Interviewer: The target is the HTH OST-type domain-containing protein from Rodentibacter trehalosifermentans.

Target sequence: MKKNDDIESNINYDEIKKAFEKVEKNGTALLSTFAESLNRIGFQYKSHGYKRFFDFCNDLEGYEIISHDDDQTFSIKPQN

Starting nanobody: QVQLQESGGGLVQAGGSLRLSCAASGSDGDIILMDWDRQAPGKQRELVATINILGRINYADSVKGRFTISRDNAKNTVYLQMNSLKPEDTAVYYCNAKEFLPSGTQDDYWGQGTQVTVSS

Here is the predicted structure of the unmutated complex.
Amino acid sequence: MKKNDDIESNINYDEIKKAFEKVEKNGTALLSTFAESLNRIGFQYKSHGYKRFFDFCNDLEGYEIISHDDDQTFSIKPQN
Amino acid sequence: QVQLQESGGGLVQAGGSLRLSCAASGSDGDIILMDWDRQAPGKQRELVATINILGRINYADSVKGRFTISRDNAKNTVYLQMNSLKPEDTAVYYCNAKEFLPSGTQDDYWGQGTQVTVSS
């Protein structure tokens, strides 16, 4: 969690949730597909101060990144 | 375009140690996996160790307990600490990096290799 909301105070988590829900299957979405879904709605993680998509996703409250067995495929899912 | 710069190879006596480094530069995305492979003369290239962006590590059985891979994500740099070296560890060691681009596409890059020679 970013403690001060100073860089991403304008992140609309309803948009994040909608983008995730459009591409999730059984509660989990491939990270590449989630990136494409965010791109379709015009979401730009770089405008929120992130150089890397993984850093942005790691900072998303209520979501976690999952590493697959091949160590190079990743998914994202809500925590719980 | 990602460029990989390897360093740390050399000649060492059996039982000795070396530390390899590989720095990735020029990435427009995430370097999601970095590997060390090696190839001895007349042999197939083999995976030695891997580390991904979340810190998940795997080793070849032949190096477990002797080699340690680590990664500085801020510098996109991977290290291979090689202890208790044996003559059969003699090889050219190659760094590999897999890049996850903002578009979702993945690309693969190799370094030129660094020679490790272990004498008995």

Designer: Every effect described here comes from predicted structures, and none is confirmed by experiment.

Interviewer: Numbering sequentially along each chain, the first trial is D30H in the nanobody's CDR1. What happens?

Designer: Asp30 rests against target Arg52 and Phe54 and hydrogen-bonds to the Phe53 backbone. Computed binding goes down sharply with histidine, and no reliable pose emerges. A small, negatively charged acceptor probably suits this spot better than a ring.

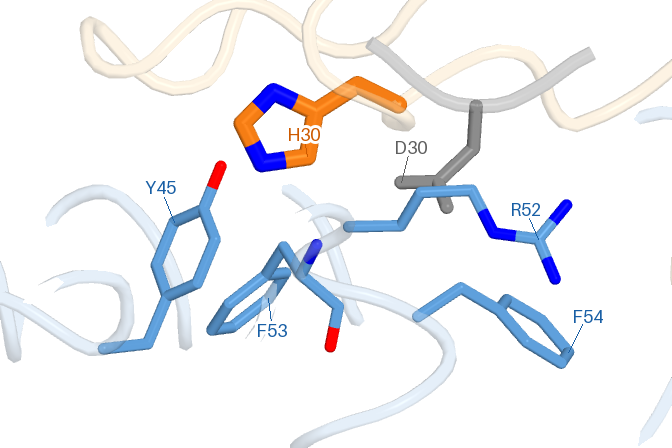
D30H beside target Tyr45, Arg52, Phe53 and Phe54, with the old side chain gray, the new one orange and target residues blue. These views use one predicted model apiece and draw its polar contacts as dashes; the text goes by what most predictions agree on, which may be fewer bonds.

Interviewer: What about L33W in CDR1 with S103D in CDR3?

Designer: Leu33 touches target Gln72, while Ser103 only grazes target Glu36. The pair is predicted to be helpful and becomes the current lead. The broader Trp33 covers target Asp71 as well as Gln72, and Asp103 skims the helix from Ser32 to Asn39. Binder Asp28 and Asp30 also gain hydrogen bonds. Neither substitution can take the credit alone.

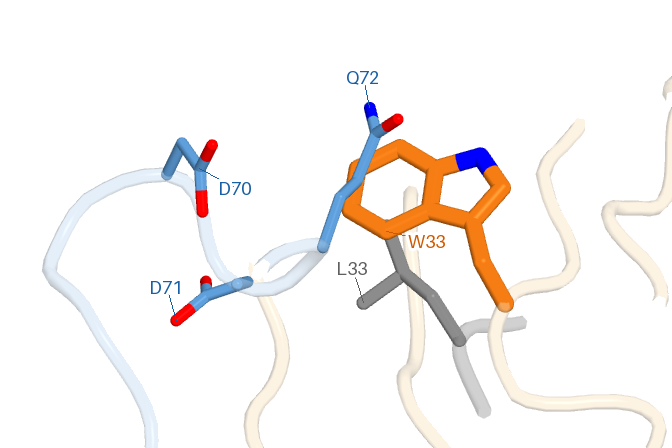
L33W near target Asp70, Asp71 and Gln72.

Interviewer: And D30G on that background?

Designer: Asp30 now hydrogen-bonds to the backbone of target Phe53 and Phe54, beside Arg52. Predicted affinity is much lower. Glycine loses those bonds and merely brushes Arg52. Together with histidine, this suggests that the carboxylate anchors the loop.

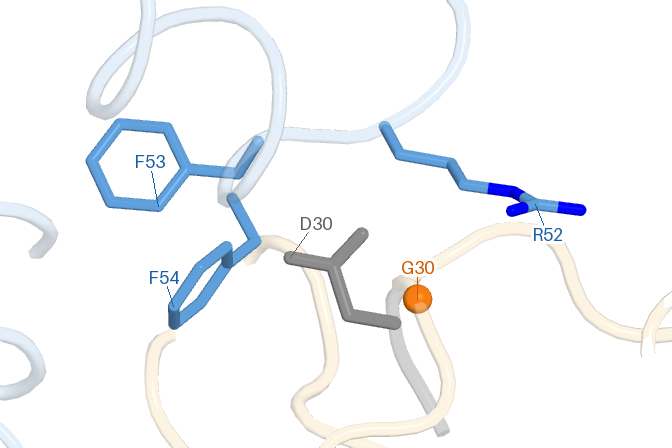
D30G with target Arg52, Phe53 and Phe54.

Interviewer: How do N52R in CDR2 and P102L in CDR3 fare together?

Designer: Asn52 hydrogen-bonds to target Ser67 and the Asp71 backbone and touches Phe74; Pro102 lies against target Tyr45. The combination is predicted to be very harmful, leaving no trustworthy pose. Arginine may be too long for this site, but either change could be responsible.

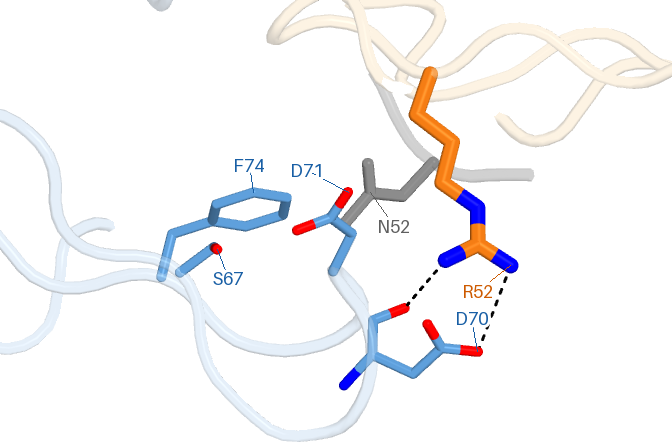
N52R near target Ser67, Asp70, Asp71 and Phe74.

Interviewer: What does R56Y do in CDR2?

Designer: Arg56 forms a salt bridge with target Asp71 and a hydrogen bond to the Ser67 backbone. With tyrosine, computed binding goes down steeply and the placement becomes uncertain. Losing a positive charge beside an acidic loop is a plausible cause.

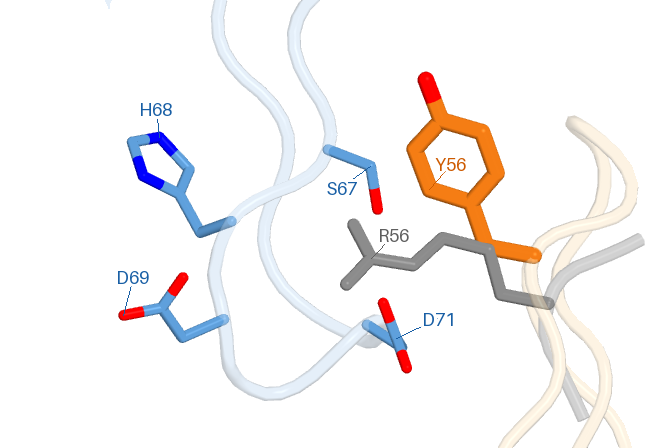
R56Y alongside target Ser67, His68, Asp69 and Asp71.

Interviewer: And L54V, in the same loop?

Designer: Leu54 leans on target Phe74. Predicted affinity is higher with valine, which joins the current lead. It keeps that contact, and binder Ile53 reaches target Arg52, although the hydrogen bonds to target Ser67 disappear. The shorter side chain may let the loop settle more comfortably.

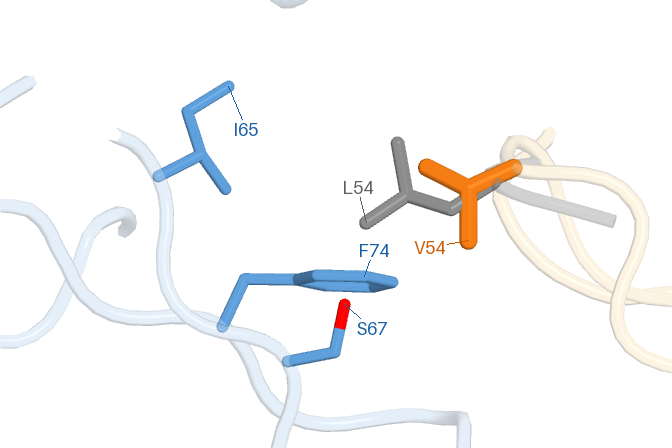
L54V with target Ile65, Ser67 and Phe74.

Interviewer: What follows from I32A in CDR1?

Designer: Ile32 sits against target Phe54 and Phe74. Alanine is predicted to be strongly harmful, with no dependable pose. A methyl group probably leaves too much of this aromatic patch uncovered.

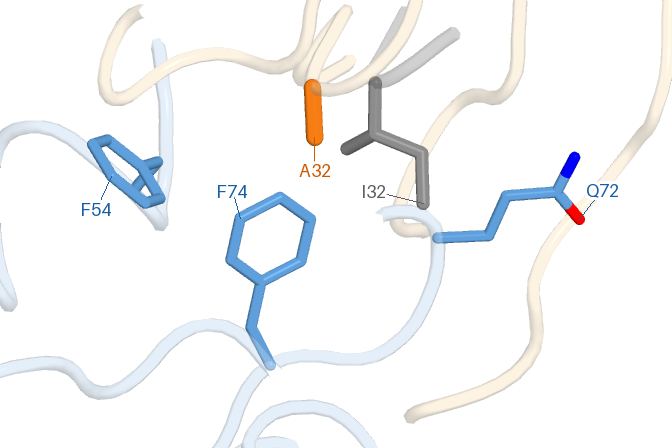
I32A near target Phe54, Gln72 and Phe74.

Interviewer: How about D103N?

Designer: Asp103 rests on target Asn39. Computed binding goes down. Asparagine keeps the contact, and binder Lys98 even gains a hydrogen bond to target Gln72, so the contacts don't explain the decline. The negative charge may matter, since the shape hardly changes.

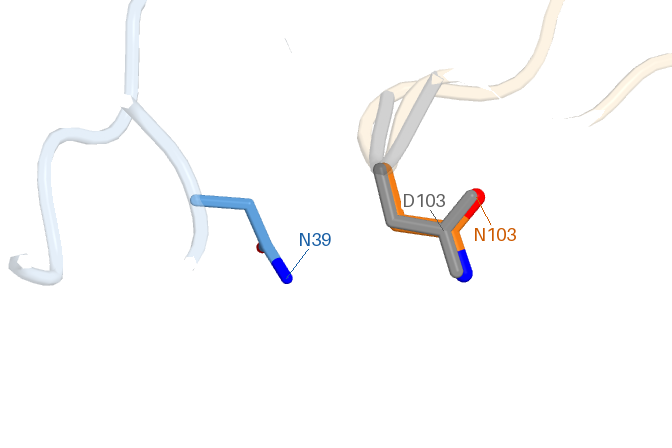
D103N beside target Asn39.

Interviewer: What happens next door with P102W?

Designer: Pro102 contacts target Tyr45. Predicted affinity is far lower with tryptophan, even though it spreads over target Leu38, Phe43, Tyr45 and Phe53 and hydrogen-bonds to Asn39. Binder Asp28 loses its bond to target Lys46, and Asp103 leaves Asn39. Proline may hold a loop shape that matters more than added surface.

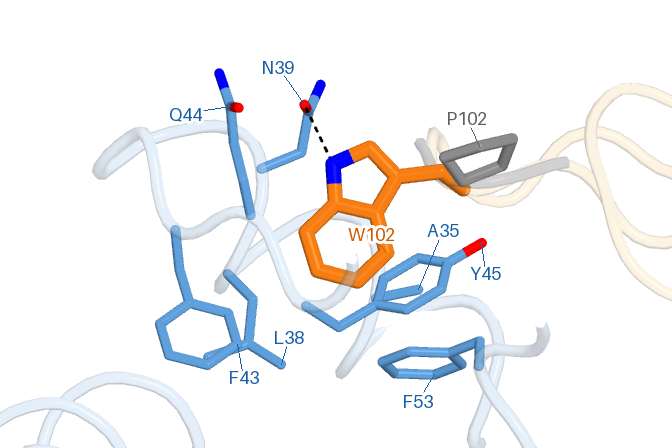
P102W among target Leu38, Asn39, Phe43, Tyr45 and Phe53.

Interviewer: And D103Y?

Designer: The current lead still has Asp103 against target Asn39. Tyrosine is predicted to be very harmful. It touches Asn39 too, but while CDR2 regains bonds to target Ser67, CDR1 loses contacts with target Lys46 and Phe53. As with asparagine, the missing charge may count, and bulk could add to the cost.

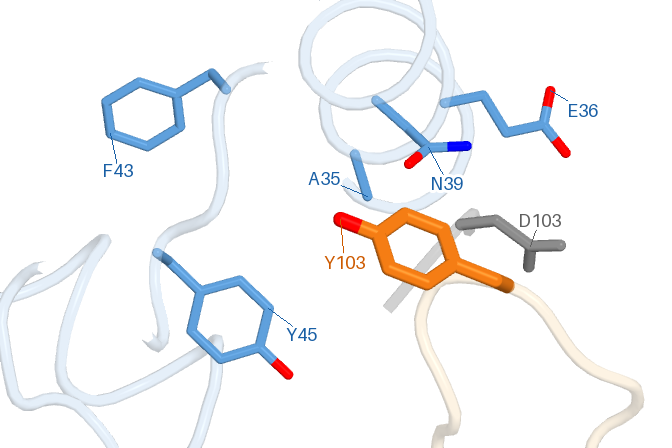
D103Y near target Ala35, Glu36, Asn39 and Tyr45.

Interviewer: What about G29D with I32P, both in CDR1?

Designer: Gly29 lightly brushes target Tyr45, and Ile32 covers target Phe54 and Phe74. Computed binding goes down a long way, and the pose is unresolved. Both substitutions restrict the backbone and could distort the loop, but their effects can't be separated.

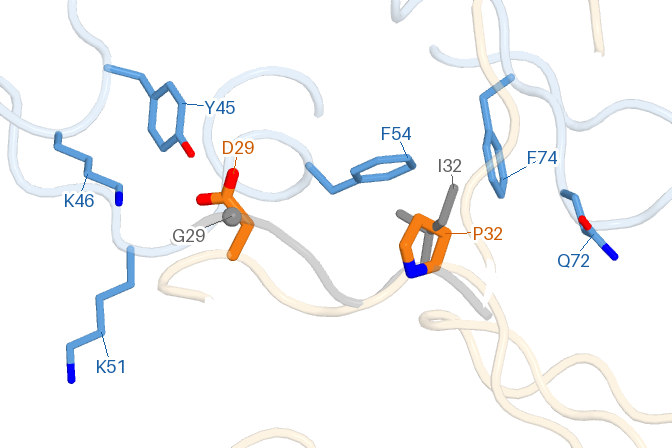
G29D and I32P, laid onto the earlier design's pose, near target Tyr45, Lys46, Phe54 and Phe74.

Interviewer: How does W33K fare?

Designer: Trp33 lies across target Asp71 and Gln72. Lysine leaves predicted affinity much lower. It hydrogen-bonds to Gln72 but loses Asp71, despite carrying the opposite charge. This position seems to favor a broad, flat ring.

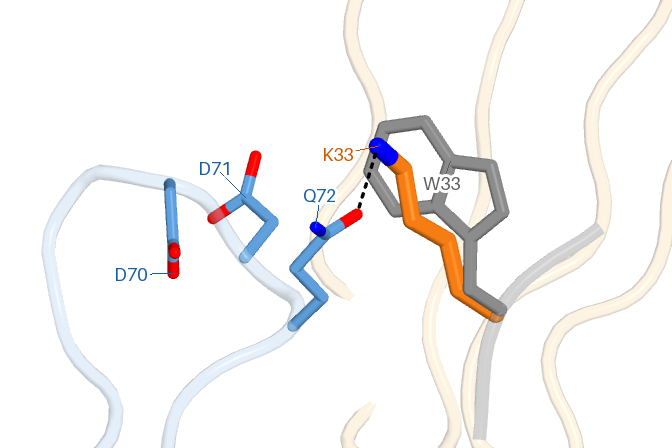
W33K with target Asp70, Asp71 and Gln72.

Interviewer: And N52H together with F100Y in CDR3?

Designer: Asn52 hydrogen-bonds to the target's Asp71 backbone, while Phe100 nestles among target Leu31, Ser32, Ala35, Phe53 and Phe54. The pair is predicted to be severely harmful and yields no convincing pose. Either the histidine ring or the tyrosine hydroxyl could crowd its site.

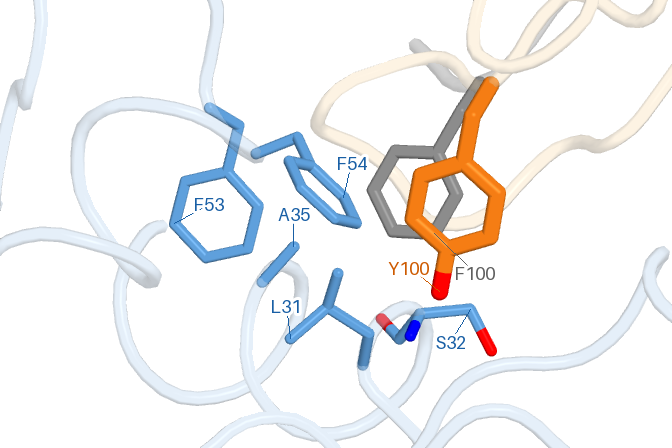
F100Y among target Leu31, Ser32, Ala35, Phe53 and Phe54.

Interviewer: What does K98R do in CDR3?

Designer: Lys98 lies against target Gln72. Computed binding goes down sharply. Arginine finds no stable partner on the target, and binder Trp33 loses target Asp71. The charge is unchanged, so the wider tip is the likelier problem.

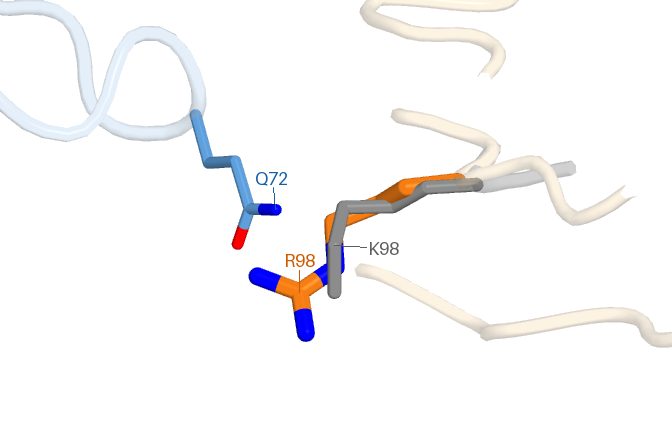
K98R beside target Gln72.

Interviewer: How about F100L?

Designer: Phe100 occupies the largely hydrophobic site beside target Leu31, Ala35, Phe53 and Phe54, and touches Ser32. Leucine is predicted to be helpful and enters the current lead. It retains only Ser32, which binder Gln106 now reaches too. The thinner contacts don't explain the gain, though a smaller side chain might ease crowding.

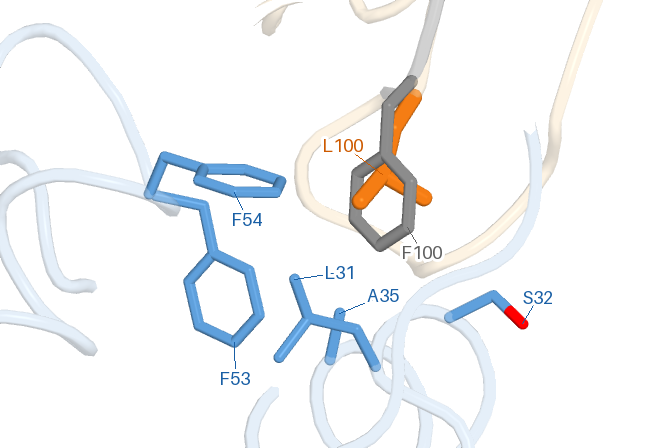
F100L near target Leu31, Ser32, Ala35, Phe53 and Phe54.

Interviewer: And I53L with N58K in CDR2?

Designer: Ile53 sits on target Phe54 and Phe74, and Asn58 hydrogen-bonds to target Asp71. Predicted affinity is far lower. Leu53 keeps both rings, while Lys58 forms a salt bridge with Asp71 and bonds to the target's Asp69 backbone. However, binder Trp33 loses Asp71 and binder Lys98 loses target Gln72. The new bonds may displace useful packing, though neither substitution is tested alone.

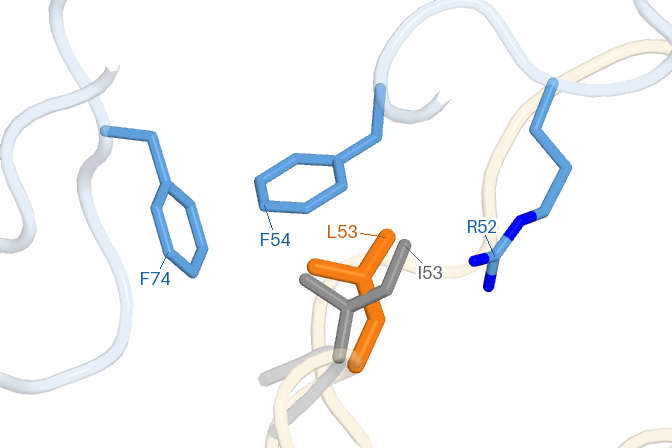
I53L with target Arg52, Phe54 and Phe74.

Interviewer: What about P102L by itself?

Designer: Pro102 still rests on target Tyr45. Computed binding goes down substantially. Leucine keeps that contact, but binder Gln106 loses target Ser32. As with tryptophan, the result hints that proline's rigidity shapes CDR3.

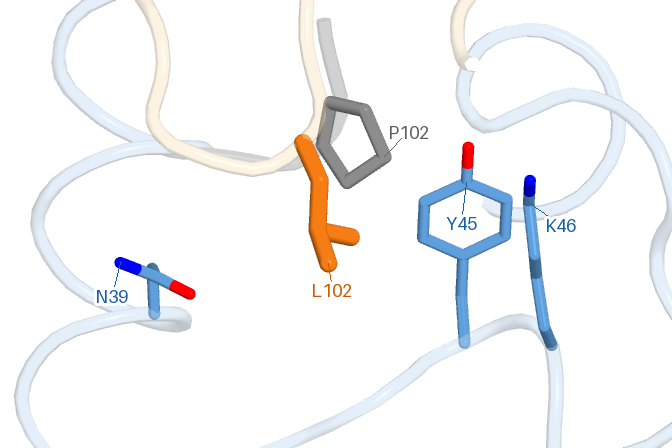
P102L near target Asn39, Tyr45 and Lys46.

Interviewer: Which design comes out best overall?

Designer: The one carrying L33W, L54V, F100L and S103D. Its predicted affinity is much higher than the starting nanobody's, and its interface is modelled with confidence.

Final sequence: QVQLQESGGGLVQAGGSLRLSCAASGSDGDIIWMDWDRQAPGKQRELVATINIVGRINYADSVKGRFTISRDNAKNTVYLQMNSLKPEDTAVYYCNAKELLPDGTQDDYWGQGTQVTVSS

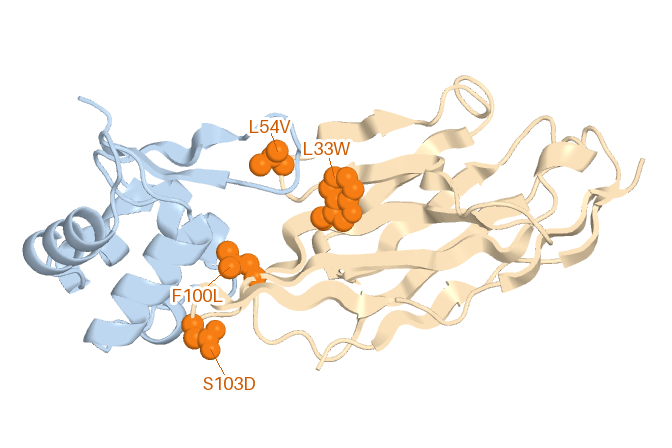
The final complex, with the target pale blue, the binder pale orange and side chains that differ from the start as orange spheres.

Interviewer: What does this target want from a binder?

Designer: The predictions favor a binder with Asp30 bonding to the backbone of target Phe53 and Phe54, and branched hydrophobic side chains, Ile32, Ile53 and Val54, over target Phe54 and Phe74. The target's Asp71–Gln72 loop suits a broad Trp33, compact polar Asn52 and Asn58, and positive Arg56 and Lys98, although the two asparagines are only tested in paired substitutions. Along the target's helices, the preferred binder residues are a modestly sized Leu100 at Ser32, a rigid Pro102 at Tyr45 and an acidic Asp103 at Asn39.

The predictions argue against removing the binder's charges at 30, 56 or 103, trimming Ile32 to alanine, swapping Lys98 for arginine or replacing Pro102 with something bulkier. Extra contacts alone are a poor guide, especially when existing ones are lost in exchange.